The target was a DUF4352 domain-containing protein from Microbacterium.

Target sequence: MKTAARGGAAIAALSVLFLAGCSAPADPAPTVTVTVTATPAAAAPSPTASAAAASALPLGEAKAFPDVTVTAHEFRPDSTPEPAPQPQTAGDRWASLDVEVCNTSSEQFTVSGNPWSLVAADNRTYSESSTGYDQFPQPRFAFGDQAVEAGMCRRGWITFVVNGDATINSIRYANTSGNIVRWTP

Starting minibinder sequence: GRILLPLKDKNGNKMYILLNEDGEFAVIFKKSILDPSKEELEEELKKKGKRAEIEEDEEYYYIRLYKE

Folding the sequences together gives this model.
């Protein structure tokens, strides 16, 4: 059985490519350091984040795409139940997001938490928790996949596990049709 | 799709896990959290009617689920 992601790491065989040149090395020539000053190519400050911010919506504002309208209504950056359960990694916390997806097409389609993610200020991203509890905010948005008939909406909470030191500064929806929108929490 | 597998945690709380049917590692889970044995976990996955593989090391289960 093949584990693609882990096989990819094994394919770090790329690094092996230059190991094949075995004997050569390299004398440590003292090359002077030609310090190439190359480089700073820096191209300009390319603030991708800036572009994302320009497209972000306030919570509660809907975004309409041709076949679907989506809304992030409320974000709880810490929805950890009291007294329990806690995330399995010490220091992590639960965070929860109330979302709504309306099917504005002429056919039923399926929704889930998969298109939804949280983005931290340091660009870490978080997807829906693979673990759930009845103590999470209710009602749930979807329990796995959920059919939504044409003209109908589904609304509810998605819960995420986030690192305890993460500051979430963007909520992102991106579906497989290429529709992308963000909200500022 | 995704399927939902109902379980209990070590403190008796009702919990569930979401598994993707894409053949990649879907869930990494600490053995100290789960109540059921590996054999019970395999049995619950078979009840869902899907082909599944469970790998493990000293601390974790790793679950892959396939559509076919």
């Amino acid at each position: 059985m093949k584990t693609a992601a882990r096989g990819g790491a094994a394919i770090a065989a790329l690094s092996v490519l230059f190991l094949a040149g075995c004997s050569a090395p390299a004398d440590p020539a003292p090359t002077v350091t030609v310090t190439v000053t190359a480089t700073p190519a820096a191209a300009a400050p390319s603030p991708t984040a800036s572009a994302a911010a320009a497209s972000a919506l306030p919570l509660g504002e809907a975004k309409a795409f041709p076949d679907v309208t989506v809304t992030a209504h409320e974000f709880r950056p810490d929805s950890t139940p009291e007294p329990a359960p806690q995330p399995q990694t010490a220091g992590d916390r639960w965070a929860s997001l109330d979302v709504e997806v309306c099917n504005t097409s002429s056919e039923q389609f399926t929704v889930s938490g998969n298109p939804w993610s949280l983005v931290a200020a340091d660009n870490r991203t978080y997807s829906e928790s693979s673990t759930g509890y009845d103590q999470f905010p209710q009602p749930r948005f979807a329990f796995g996949d959920q059919a939504v008939e044409a003209g109908m909406c589904r609304r509810g909470w998605i819960t995420f596990v986030v690192n305890g030191d993460a500051t979430i500064n963007s909520i992102r929806y991106a579906n497989t049709s290429g529709n992308i929108v963000r909200w500022t929490p | 799709g995704r399927i939902l597998l109902p379980l209990k945690d070590k403190n008796g709380n009702k919990m569930y896990i979401l598994l993707n049917e894409d053949g990649e590692f879907a869930v990494i889970f600490k053995k100290s959290i789960l109540d059921p044995s590996k054999e019970e976990l395999e049995e619950e996955l078979k009840k869902k009617g899907k082909r599944a593989e469970i790998e493990e090391d000293e601390e974790y289960y790793y679950i892959r689920l396939y559509k076919e």

All structures here, and every gain, loss or tie, were computed rather than measured.

## Round 1: F29Y

Binder F29, on strand 3, only grazed target Q88 and T131. With tyrosine there, the design ranked about level with the starting sequence, which remained the template (the best design so far). Y29 packed against Q88 and hydrogen-bonded to target S130, including its backbone. However, the pose shifted and binder R2 traded its salt bridge with target E128 for one with D145, so gains and losses may have cancelled.

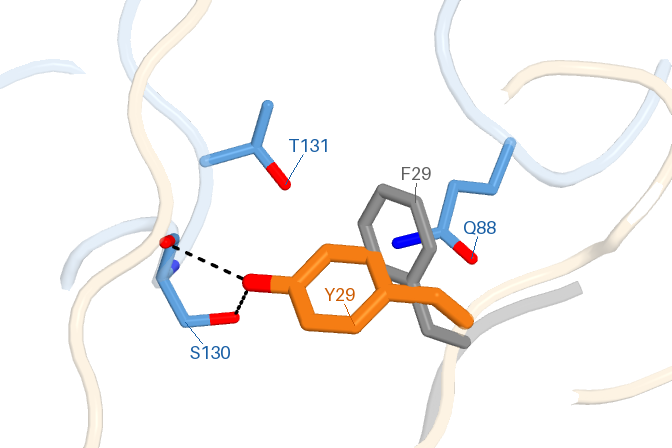
F29Y near target Q88, S130 and T131, with the old side chain gray, the new one orange and target residues blue. Each close-up shows one of several predicted models, with close polar atoms joined by dashes; the text counts only contacts that most of the models share.

## Round 2: N20Q

Binder N20, on strand 2, had no lasting contact with the target. Changing it to glutamine left the ranking essentially unchanged, and the template stood. The longer amide found no partner either.

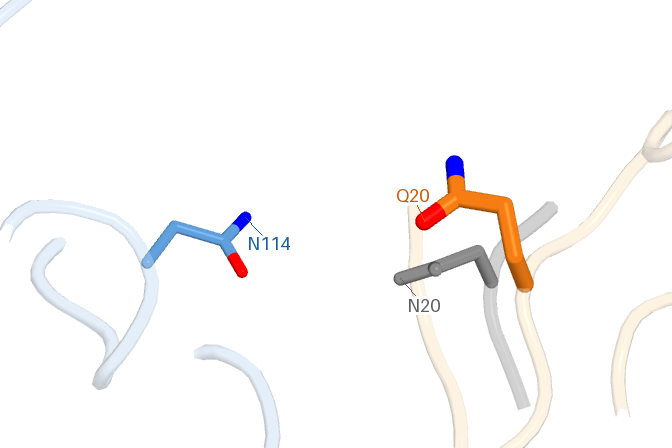
N20Q, with target N114.

## Round 3: L4Y+R51E

Binder L4, on strand 1, lay against target F143, while R51 on strand 4 had no steady contact. The pair made little predicted difference and was not kept. Y4 retained F143 and added packing and a hydrogen bond with target R140. As the pose moved, binder D9 lost its hydrogen bond to target Y133 and binder Y16 left F143, perhaps offsetting the gain.

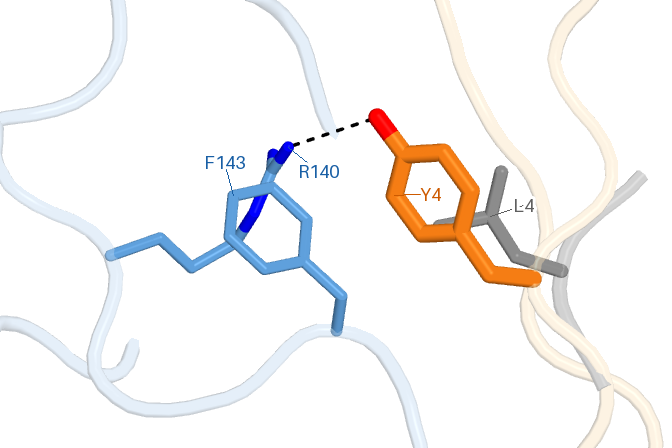
L4Y beside target R140 and F143.

## Round 4: I17L+F25R

Binder I17, on strand 2, brushed target S130 and T131, and loop residue F25 made no stable contact. The variant ranked higher and became the template. Its contacts did not show why: L17 touched the same residues just as lightly, R25 gained no partner, and binder Y16 lost its packing on target F143.

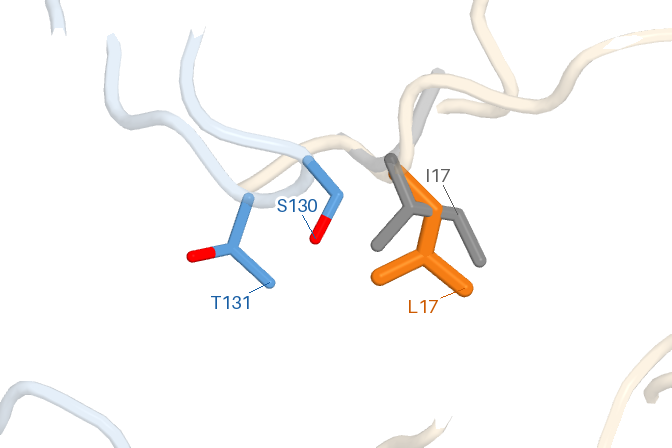
I17L near target S130 and T131, with the old binder laid onto the new pose.

## Round 5: E44K

Binder E44 sat on helix 2, away from the target. Reversing its charge was predicted to boost binding, and the edit was carried forward. K44 made no contact either, so any benefit was presumably indirect, perhaps through overall charge or interactions within the binder.

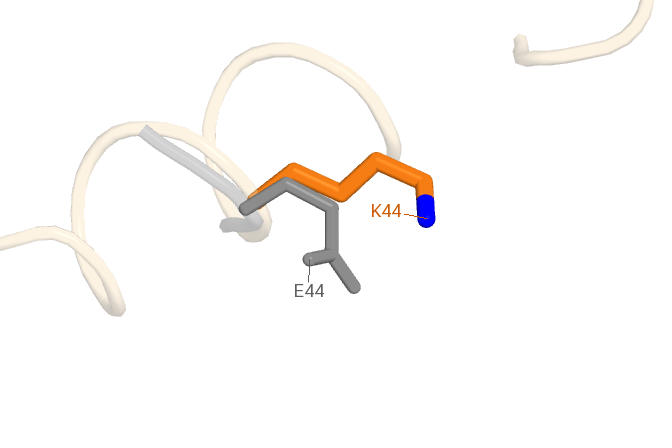
E44K, with no target residue close enough to be drawn.

## Round 6: I28K+F29Y+E56S

On binder strand 3, I28 skimmed target Q88 and F29 now rested on S130; E56, on strand 4, had no regular partner. Together the edits ranked higher, and all entered the template. Y29 packed on both S130 and T131, K28 lightly touched Q88 and S130, and binder K30 lost a hydrogen bond to the Q88 backbone. Broader packing may have helped, but F29Y alone had been neutral on the starting design, so it could not be credited separately.

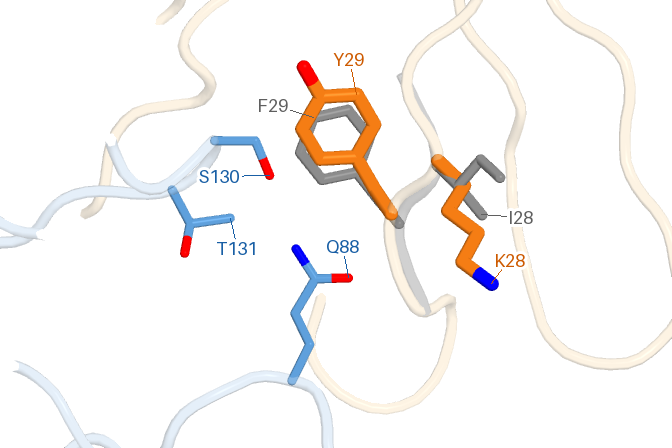
F29Y and I28K with target Q88, S130 and T131.

## Round 7: D22N+S37Y

Neither D22 nor S37, both in binder loops, steadily touched the target. Predicted binding rose with these edits, giving a new template. Y37 just reached target Y133, and N22 remained without a partner. In the shifted pose, binder Y29 hydrogen-bonded to the target's S130 backbone, a possible source of the gain, although binder K30 stopped packing on Q88.

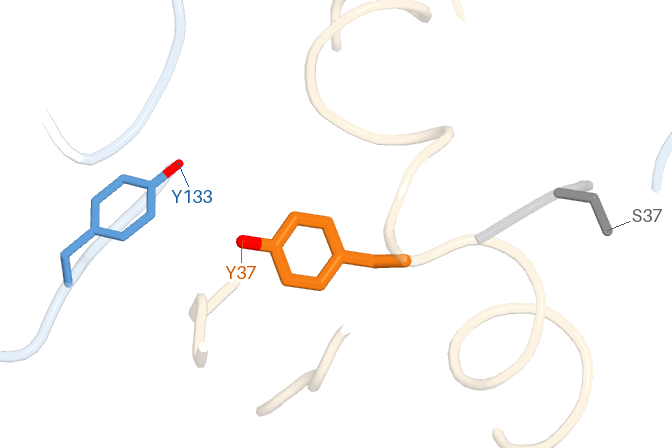
S37Y near target Y133, with the old binder laid onto the new pose.

## Round 8: R2L+L18V+R25M

Binder R2, on strand 1, formed a salt bridge with target E128, hydrogen-bonded to N114, packed on N114 and G144, and paired its backbone with D145. Binder L18 packed on E128 and S130 and paired with the S130 backbone; R25 had no steady contact. This combination ranked lower and was dropped. The backbone pairings survived a shift in pose, but L2 could not make arginine's polar contacts, the shorter V18 no longer reached E128, and binder Y29 lost its bond to S130. Losing both contacts with E128 may have contributed.

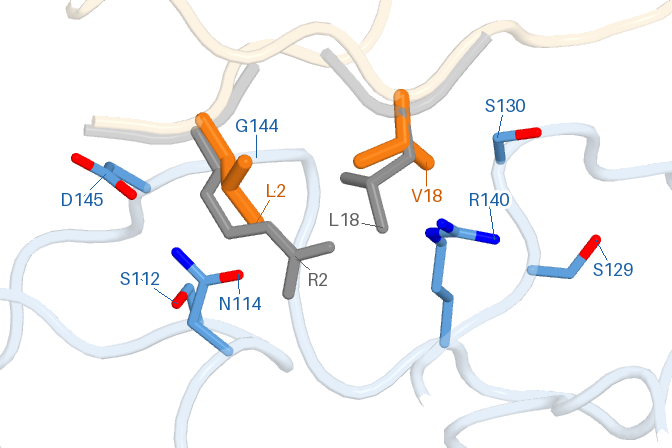
R2L and L18V with target S112, N114, S129, S130, R140, G144 and D145, the old binder laid onto the new pose.

## Round 9: K14R+K30E

Binder K14, on strand 2, made a salt bridge with target D134, and K30 hydrogen-bonded to target T89. The edits were predicted to diminish binding, so the template stayed. E30 kept the T89 bond, but R14, though still positive, only grazed Y133 and D134. The pose moved and binder Y29 lost its S130 bond. Lysine's reach and shape may suit D134 better than arginine's.

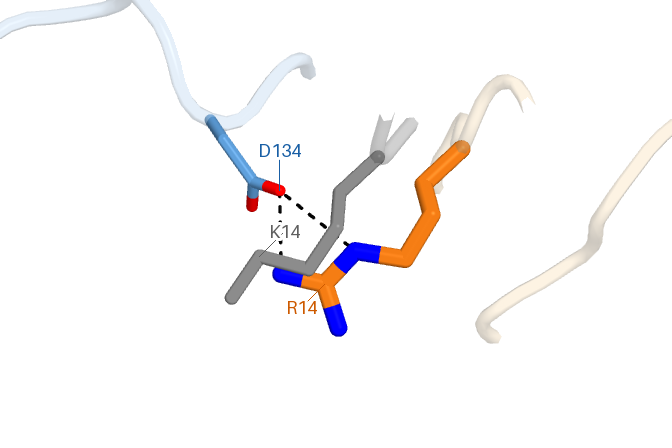
K14R beside target D134.

## Round 10: R2Q+Y62F

Binder R2 contacted target N114, E128, G144 and D145, whereas Y62 on strand 5 had no lasting contact. The result was roughly a tie, leaving the template in place. Q2 gave up N114 and E128 but kept the G144 packing and D145 backbone pairing. With the pose shifted, binder Y29 lost its S130 bond and T131 packing, while K30 regained Q88. Neither the E128 salt bridge nor the Y29 bond therefore seemed indispensable.

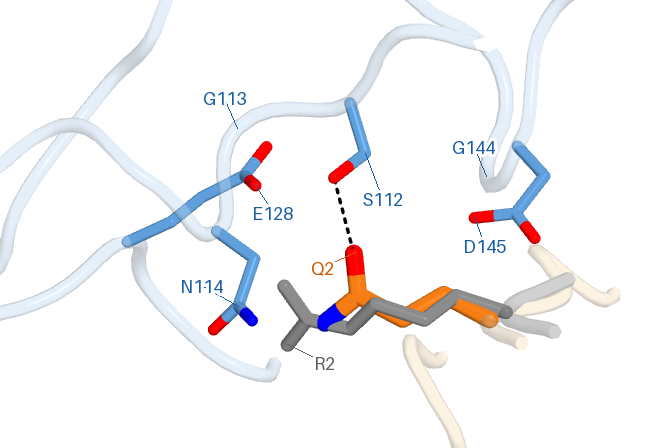
R2Q with target S112, G113, N114, E128, G144 and D145.

## Round 11: L17F+Y62L

Binder L17 was in faint contact with target S130 and T131, and Y62 had no target partner. This variant ranked far lower and was discarded. F17 packed on T131 and binder Y16 gained a hydrogen bond to target R140, but the pose shifted, costing the binder its R2 backbone pairing with D145, K14 salt bridge with D134 and L4 packing on R140. The bulky ring may have displaced the strand, or L62 may have disturbed the binder's fold.

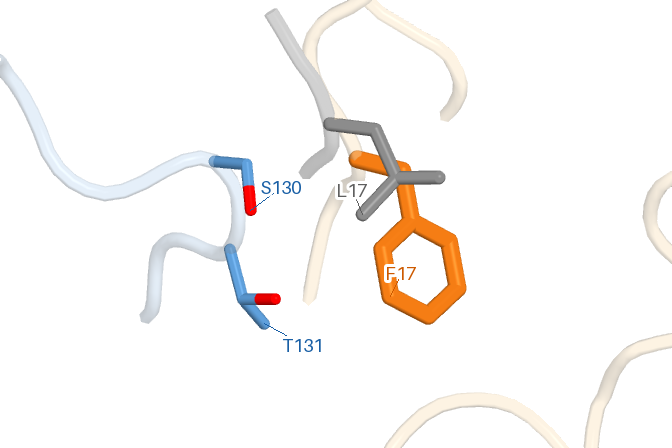
L17F near target S130 and T131, with the old binder laid onto the new pose.

## Round 12: G1Y

G1, at the binder's N-terminus, made only glancing contact with target D145. Tyrosine was predicted to diminish binding sharply, and glycine was retained. No reliable pose emerged, so the cause was uncertain; a large ring may have crowded the spot where neighboring R2 paired with D145.

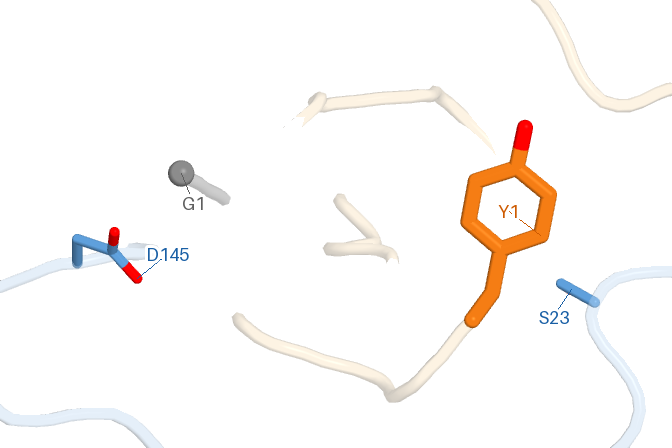
G1Y with target S23 and D145, the variant laid onto the earlier design's pose.

## Round 13: K14M+L45F

Binder K14 was salt-bridged to target D134, while L45 on helix 2 had no steady contact. The design ranked lower than the template and was set aside. Uncharged M14 merely brushed Y133 and D134, and binder Y29 again lost its S130 bond. As in round 9, the missing salt bridge was a plausible cause, though the accompanying edit could have contributed.

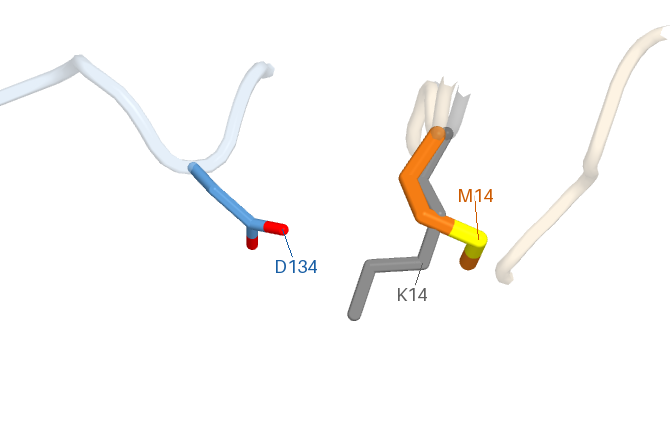
K14M beside target D134.

## Round 14: R2G+R25K

Binder R2 engaged target N114, E128, G144 and D145, and R25 had no stable partner. Predicted binding fell steeply, and neither edit was kept. In a shifted pose, G2 retained only a hydrogen bond from its backbone to D145, without the backbone-to-backbone pairing, and K25 grazed target S127. Since glutamine had been tolerated, the likelier problem was lost G144 packing and a more flexible strand, rather than lost charge.

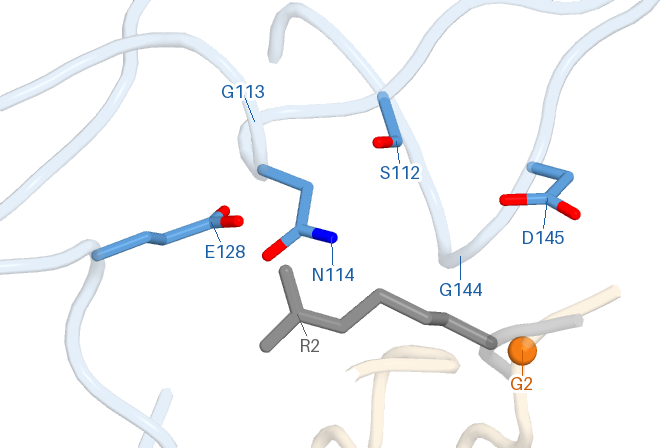
R2G with target S112, G113, N114, E128, G144 and D145.

## Round 15: L5V

Binder L5, on strand 1, made no sustained target contact. Valine ranked higher and was adopted. V5 also stayed clear of the target, but binder K28 gained a backbone hydrogen bond to target Q88, and K30 packed on the same residue. Valine favors β-strands and may have steadied the sheet.

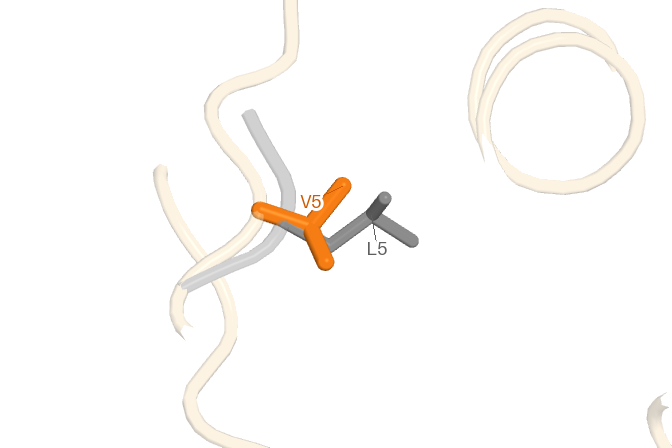
L5V, with no target residue close enough to be drawn.

## The final design and what the target wants

The best design carried L5V+I17L+D22N+F25R+I28K+F29Y+S37Y+E44K+E56S. It ranked far higher than the start and had a confidently predicted interface.

Final sequence: GRILVPLKDKNGNKMYLLLNENGERAVKYKKSILDPYKEELEEKLKKKGKRAEIESDEEYYYIRLYKE

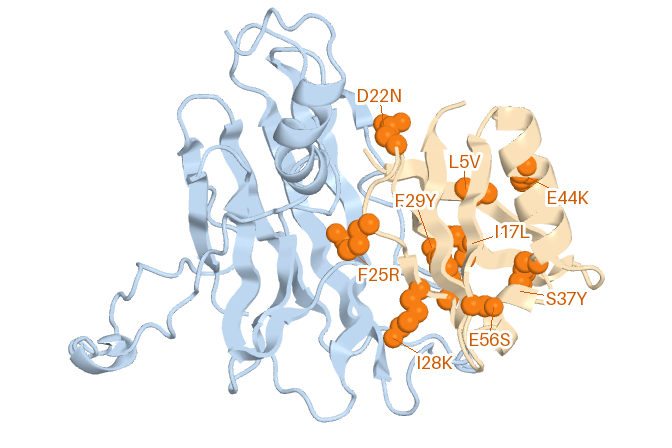
The final complex, with the target pale blue, the binder pale orange and side chains that differ from the start as orange spheres.

The predictions favored a binder that paired its backbone with the target's loops: binder R2 with D145, Y16 with G132, and L18 with S130. Around these, hydrophobic and aromatic binder side chains supplied packing, with L4 on R140 and F143, M15 on T131 and Y133, Y16 on G132 through D134, L18 on E128 and S130, and Y29 on S130 and T131. Binder K28, K30, S32 and I33 held target Q86 and Q88 through hydrogen bonds and packing.

Lysine was favored at binder position 14, opposite target D134, and a long polar side chain, arginine or glutamine, at position 2. Position 4 tolerated tyrosine as well as leucine. The clearest thing to avoid was tyrosine in place of G1. Glycine or leucine at 2, arginine or methionine at 14, phenylalanine at 17 and valine at 18 also appeared in lower-ranked designs, though always alongside other edits. Away from the interface, the predictions favored valine at 5 and lysine at 44, each of which helped without touching the target.